Designing a nanobody against a MaoC-like domain

How can a binder grip a surface of strands and loops where glutamates, lysines and arginines lie among small nonpolar patches? Charged groups give up water reluctantly, so any that become covered need suitable partners. This is the problem posed by our site on a bacterial MaoC-like domain-containing protein. All structures here are computed, and every effect on binding is a prediction drawn from them, not a measurement.

Target: MKLTDAIAELKAKIGSETEIGPWLEMTQERINDFAKATGDFQWIHLDQKRAEAESPYRKTIAHGFLTLSLVHFLAGMVNEGKPPIPDAQRLINYGLNKVRFPSPVSPGENIRACVEIISVQEVKGSLELIKKITVEIEKSEKPACVAEIVTRAYFS

Starting nanobody: QVQLQESGGGLVQPGGSLRLSCAASGFKSKRYVMGWFRQAPGKEREFVAASTRSGSETNYADSVKGRFTISTDNAKNTVYLQMNSLNSGDTAVYYCAAARTVWGEMDNPSDYQYWGQGTQVTVSS

Here is the predicted structure of the unmutated complex.
Amino acid sequence: MKLTDAIAELKAKIGSETEIGPWLEMTQERINDFAKATGDFQWIHLDQKRAEAESPYRKTIAHGFLTLSLVHFLAGMVNEGKPPIPDAQRLINYGLNKVRFPSPVSPGENIRACVEIISVQEVKGSLELIKKITVEIEKSEKPACVAEIVTRAYFS
Amino acid sequence: QVQLQESGGGLVQPGGSLRLSCAASGFKSKRYVMGWFRQAPGKEREFVAASTRSGSETNYADSVKGRFTISTDNAKNTVYLQMNSLNSGDTAVYYCAAARTVWGEMDNPSDYQYWGQGTQVTVSS
């Protein structure tokens, strides 16, 4: 698939909701592992008794950055058998335009990714794809995370 | 395709009331924000009110608080704007807008991906 064909195909998806991923349970174990990986041992994430007594949420909560870090997994972007842009020679996780964390996620809550393509264009001979990804919480109308993720794909 | 259709605009006397409606179609998810914006001639489009689909969270511009009420009918995928105690400053084209999510307080028009055609509200003595 040539660069121009890929751009046209992806642009056709702008203006509609493209994918909704499966639910994933946020667990205290995952939160603990993220704390170990990052060094962020703040009590609001780890200390269940103190959170129940002192936190405005009355439970521990996931790190906002843990929720953000799950986005590629939740959106099905880590599946080797189904690459996001099949004919690209190289994909670069170029960055983030915006991120917000409207609601915290507590252990036992389920989250999923909802994906919208909001921009597709050629930039200096590459394809630039911007996705707005919303991490929903099953029992809340407010999302756990909203992010604009920028990917660049190279066809040569 | 997400589409929005407004109705309910018209001519009304100062102190009167109108109810605007906006029906949404084409959303795959039932989780979205709907808002009302308005634009008077020669002015920039301004925020009026917004609500989550369930009505669990709402926001109003200061200029309409206490006079306007936003509500939702989930069975019809419709949002309503009840406008009471109208005055000449409320004369404008009212636009319905929608987004799956917004980046803050629901009041920034650049956060909304989908827009209706607009409905005229005129308040005259």

Numbering runs sequentially along each chain, with no antibody scheme. Changes are always in the binder, mostly in or around its binding loops, CDR1 to CDR3. Each variant is built from and compared with the reference, the best design so far.

1. Problem: What does S54→K do in CDR2? Solution: It brings a predicted loss. In the reference, S54 hydrogen-bonds to target E141 through its backbone and hydroxyl. Lysine offers a complementary charge, but its length probably suits this close fit poorly. The variant cannot be placed reliably on the target, so its own contacts are unknown.

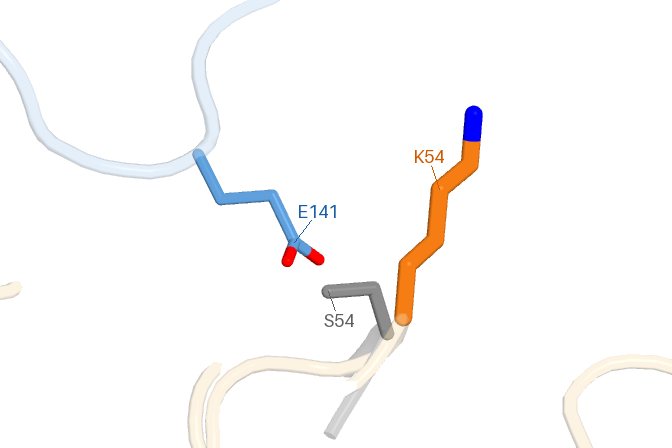
S54→K beside target E141, with the old side chain gray, the new one orange and target residues blue, as in all the close-ups. Dashes in these pictures mark polar contacts in a single prediction; a bond that most other predictions lack is treated as absent in the text.

2. Problem: How does G55→N/D111→Q fare? Solution: The pair gives a predicted loss. G55 in CDR2 has no lasting target contact, and D111 in CDR3 only grazes target K98 and K132. Less backbone freedom or a missing negative charge could matter, but the new binding geometry is uncertain and the changes are not tested separately.

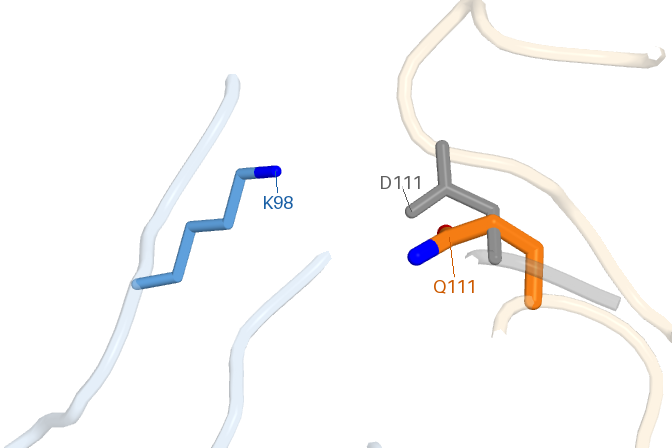
D111→Q with target K98.

3. Problem: What follows from E105→R/P109→E in CDR3? Solution: A large predicted loss follows, with no dependable model of the complex. Neither original residue touches the target consistently, so contacts do not explain it. Reversing a charge and removing a proline may disturb the loop itself.

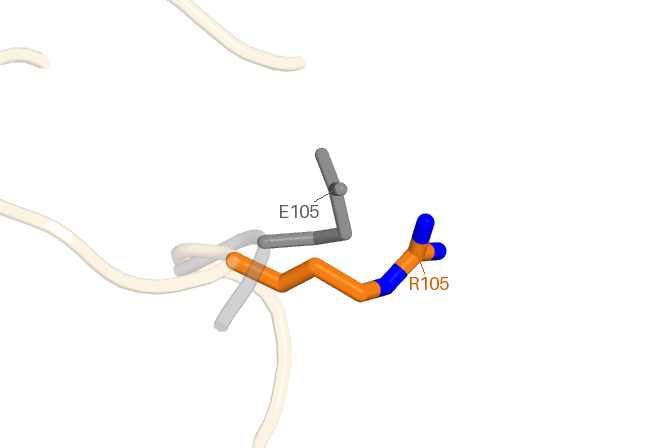
E105→R, overlaid on the reference pose, with no target residue near enough to draw.

4. Problem: What is the effect of S54→P/G55→Y in CDR2? Solution: The predicted loss is large. Proline has neither the hydroxyl nor the backbone NH that serine can offer target E141, while tyrosine replaces a flexible glycine with a bulky ring. Either could upset the turn, and the variant's placement is unresolved.

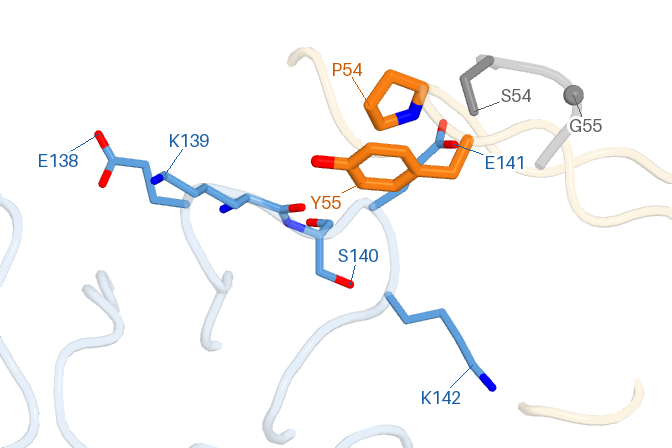
S54→P/G55→Y, overlaid on the reference pose, with target residues E138 to K142.

5. Problem: How does R31→H/T52→I, spanning CDR1 and CDR2, compare? Solution: It shows a large predicted loss. Binder R31 forms a salt bridge with target E136 and hydrogen-bonds to the backbone of I137 and E138. Binder T52 packs against and hydrogen-bonds to target E141, a bond isoleucine's side chain cannot make. No trustworthy arrangement emerges to show what survives.

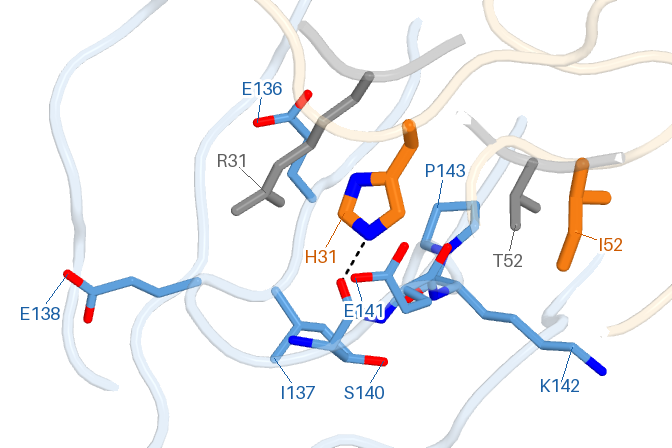
R31→H/T52→I with target E136, I137, E138 and E141.

6. Problem: What about R31→H alone? Solution: This is a predicted loss, again without a settled binding position. Histidine is shorter and mostly neutral, so it probably struggles to reach the target backbone at I137 and E138. The steeper fall in variant 5 suggests that T52→I adds a cost there.

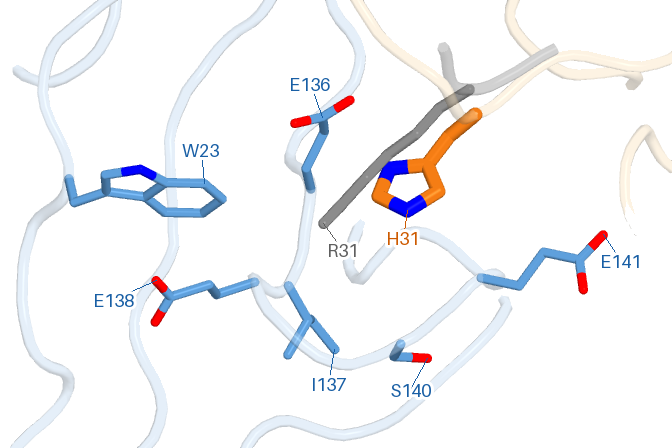
R31→H with target E136, I137 and E138.

7. Problem: Where does R100→W/T101→Q in CDR3 lead? Solution: It leads to a large predicted loss. Binder R100 makes salt bridges with target E17, E116 and E136, which tryptophan cannot replace. Binder T101 rests against target T134, P143 and V146, where glutamine may be too long. With both changed and the docking unclear, the cost cannot be apportioned.

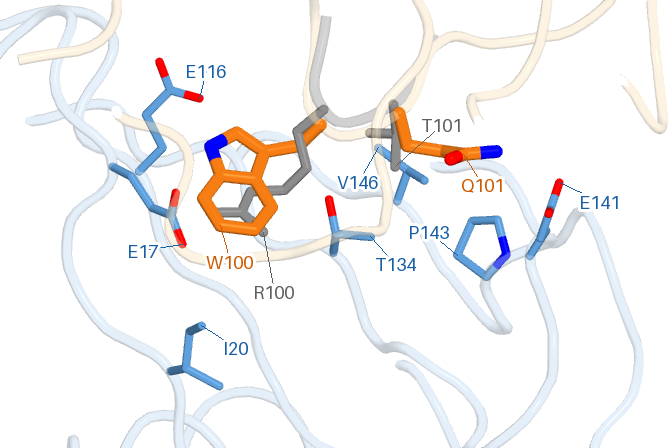
R100→W/T101→Q with target E17, E116, T134 and V146.

8. Problem: What happens with R53→N in CDR2? Solution: The result is a large predicted loss and an ill-defined complex. R53 bonds to target E141 only through its backbone, which asparagine retains, so the contacts offer no explanation. Arginine might support the loop or attract the acidic surface from a distance.

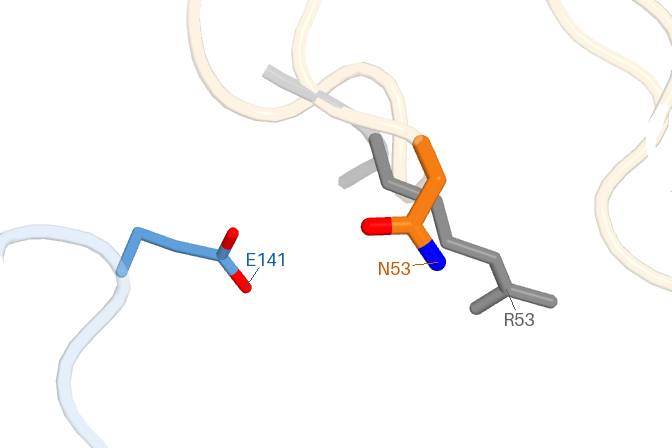
R53→N with target E141.

9. Problem: How does T101→Q/Y114→S perform? Solution: These CDR3 changes produce a large predicted loss. Glutamine again lengthens binder position 101, whose backbone hydrogen-bonds to target K132. Serine removes the ring that lies against target G15 and probably cannot reach target E116 as tyrosine's hydroxyl does. Both are plausible causes, but the modelled fit is too doubtful to decide.

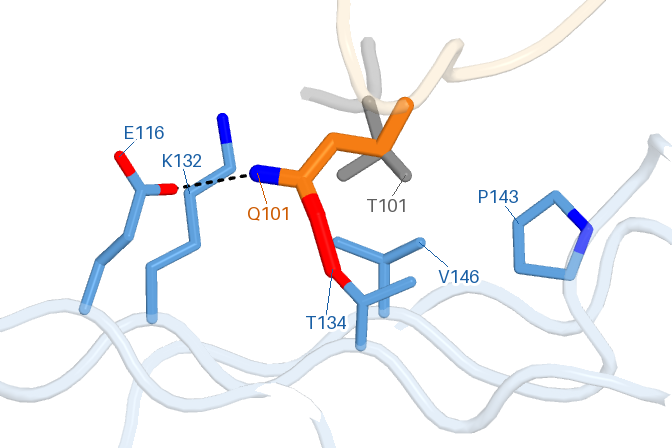
T101→Q with target K132, T134, P143 and V146.

10. Problem: What comes of F27→I/D111→G? Solution: A large loss is predicted, with no clear binding mode. F27 in CDR1 just brushes target E17, and D111 is similarly marginal near target K98 and K132. Such faint contacts explain little, though either residue may help shape its loop.

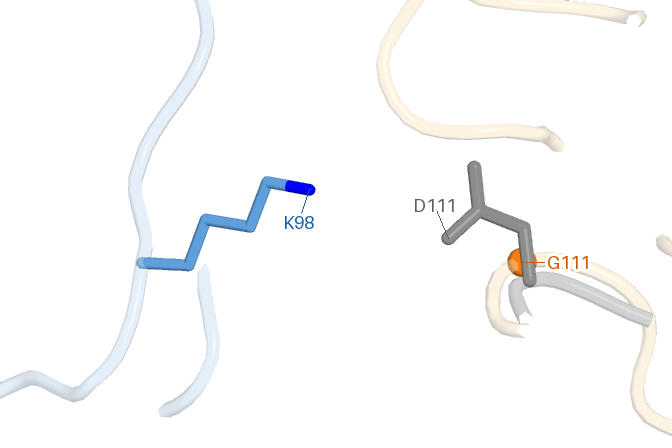
D111→G with target K98.

11. Problem: What does E57→F/T101→N do across CDR2 and CDR3? Solution: It causes a large predicted loss. Phenylalanine cannot keep binder E57's salt bridge with target K142, and asparagine brings a larger polar group to the patch around target V146. The variant's orientation is unreliable, and neither change is isolated.

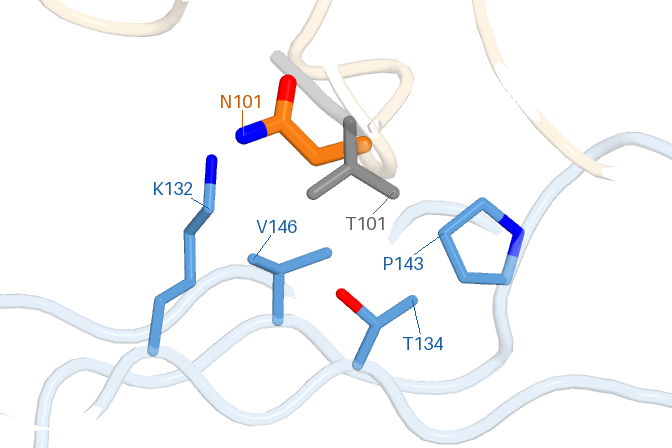
T101→N with target K132, T134, P143 and V146.

12. Problem: How much difference does Y114→F make? Solution: It makes for a predicted loss. The ring that lies on target G15 remains, but the hydroxyl that bonds to target E116 is gone. That hydrogen bond therefore seems useful, although the variant yields no firm structure of the complex.

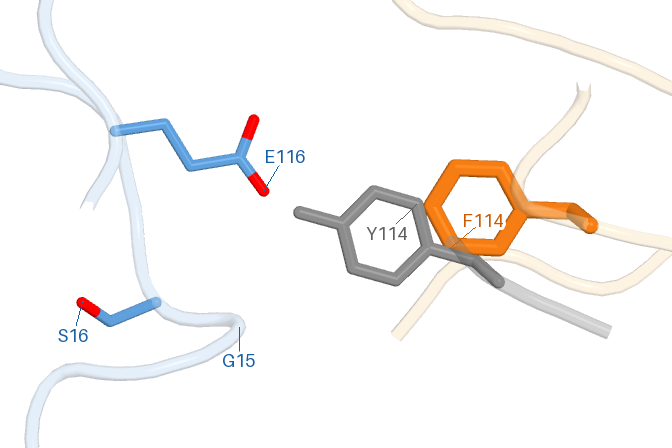
Y114→F with target G15, S16 and E116.

13. Problem: What is the outcome of T101→I? Solution: Here the predicted loss is large. Isoleucine keeps threonine's branching but trades the hydroxyl for more hydrocarbon. The space beside target T134, P143 and V146 may be too tight or too polar for it, which remains an inference because the placement is uncertain.

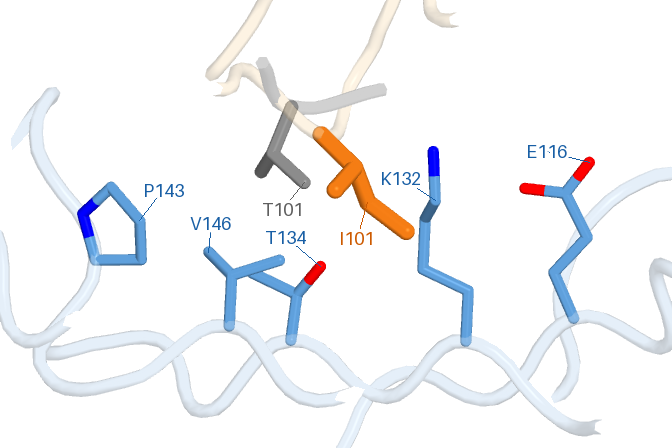
T101→I with target K132, T134, P143 and V146.

14. Problem: How does D107→V in CDR3 turn out? Solution: It is a large predicted loss, leaving no convincing complex. D107 has no persistent target contact to account for this. Aspartates often brace loops through internal hydrogen bonds, a job valine cannot do.

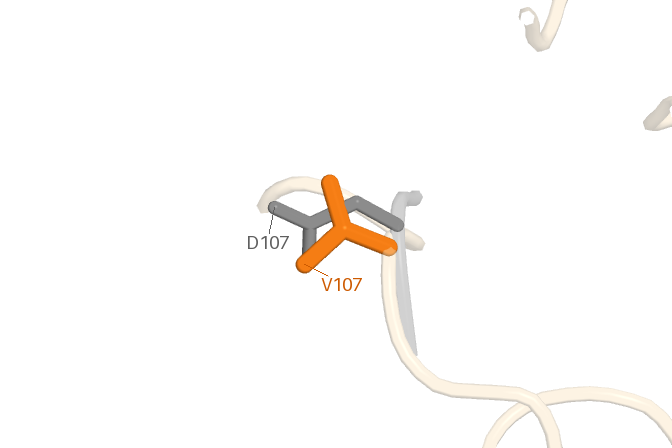
D107→V, overlaid on the reference pose, with no target residue within drawing range.

15. Problem: What results from R31→K/Q113→H, in CDR1 and CDR3? Solution: The pair delivers a predicted gain and becomes the reference. Binder K31 keeps hydrogen bonds to the target backbone at I137 and E138 and adds S140. It gives up arginine's salt bridge and packing with target E136, but also sheds a close approach to the like-charged target R112. Where Q113 only skimmed target K132, H113 hydrogen-bonds to it and packs against target I118. Binder Y114 also gains packing with target E116. Relieved repulsion and wider contact could both help, so neither change gets sole credit.

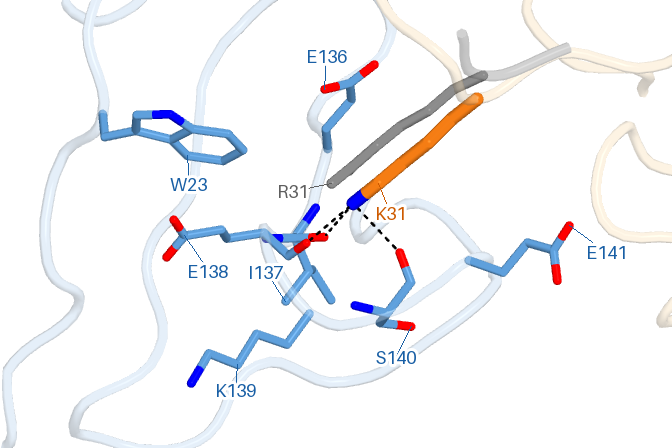
R31→K with target E136, I137, E138 and S140.

16. Problem: With K31 and H113 in place, what does T101→S do? Solution: It gives a predicted gain and is carried forward as the reference. Serine preserves the backbone hydrogen bond to target K132 and the packing on T134 and V146, while adding a hydrogen bond to T134. Binder K31 now packs against target E136 too. Dropping the methyl group probably lets the hydroxyl turn toward its partner, consistent with the predicted losses for variants carrying bulkier residues here.

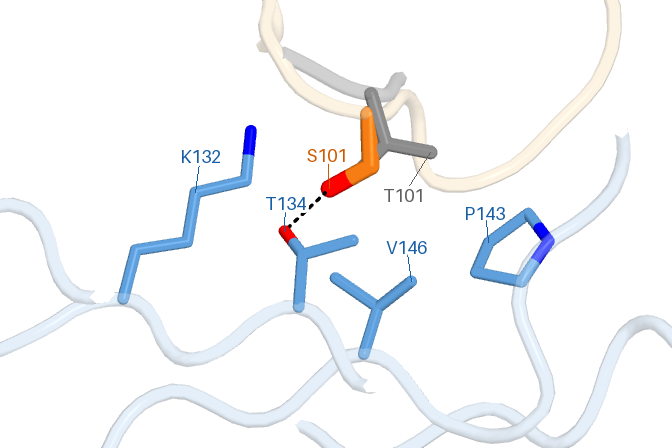
T101→S with target K132, T134, P143 and V146.

17. Problem: What is the effect of S101→D? Solution: A large predicted loss results. Aspartate forms a salt bridge with target K132 and still hydrogen-bonds to T134 and touches V146, but loses serine's backbone bond to K132 and packing on T134. The binder shifts. Its K31 gains a salt bridge with target E136, its E57 packs on target K142, and its R100 backbone bonds to target K132, while its K28 loses hydrogen bonds and packing with target E17. The new charge pairs apparently cannot pay for crowding a carboxylate into this small space.

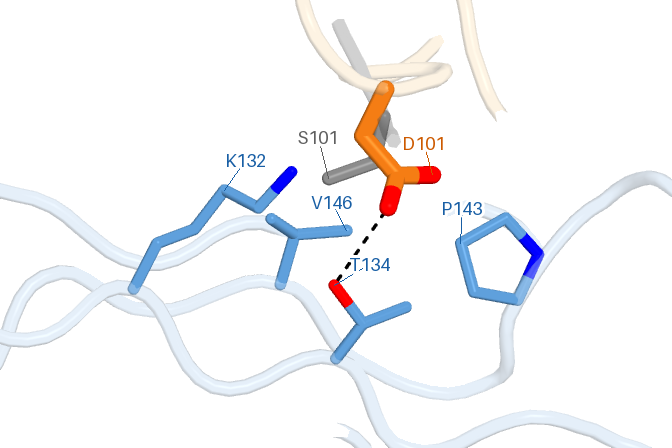
S101→D with target K132, T134, P143 and V146.

The best design is variant 16, carrying R31→K/T101→S/Q113→H. It represents a large predicted gain over the start, with moderate confidence in the modelled interface.

Final nanobody: QVQLQESGGGLVQPGGSLRLSCAASGFKSKKYVMGWFRQAPGKEREFVAASTRSGSETNYADSVKGRFTISTDNAKNTVYLQMNSLNSGDTAVYYCAAARSVWGEMDNPSDYHYWGQGTQVTVSS

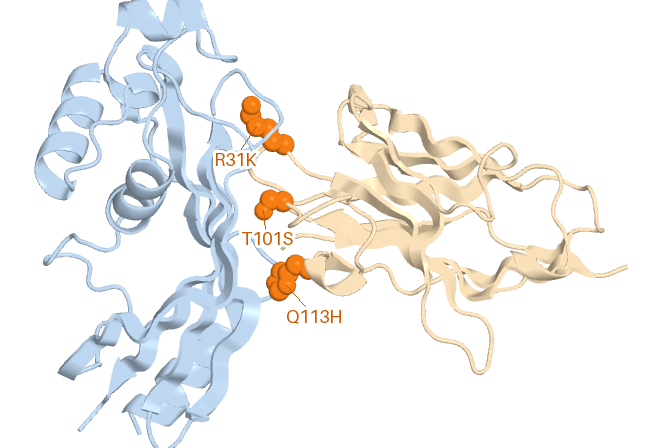
The final complex, with the target pale blue, the binder pale orange and side chains that differ from the start as orange spheres.

What does this target want? In CDR3, the predictions favor a small, neutral hydroxyl at binder position 101, next to target T134 and V146, and a tyrosine at 114 to reach target E116. Binder R100 supplies positive charge to target E17 and E136. Binder W103, never varied, spreads its ring across target K98 to R100 and V146 to E148.

In CDR1, binder K28 holds target E17. The predictions favor a long, positive donor at binder position 31 for the target backbone around E138, with lysine preferred when accompanied by H113 against target I118. In CDR2, they favor keeping the small hydroxyls of T52, S54 and S56 around target E141, and the acidic E57 opposite target K142.

The models argue against bulk or negative charge at binder position 101, histidine at 31, and adding charges merely because an opposite charge is nearby. They also counsel care with binder R53 and D107, whose side chains appear to matter without steadily touching the target.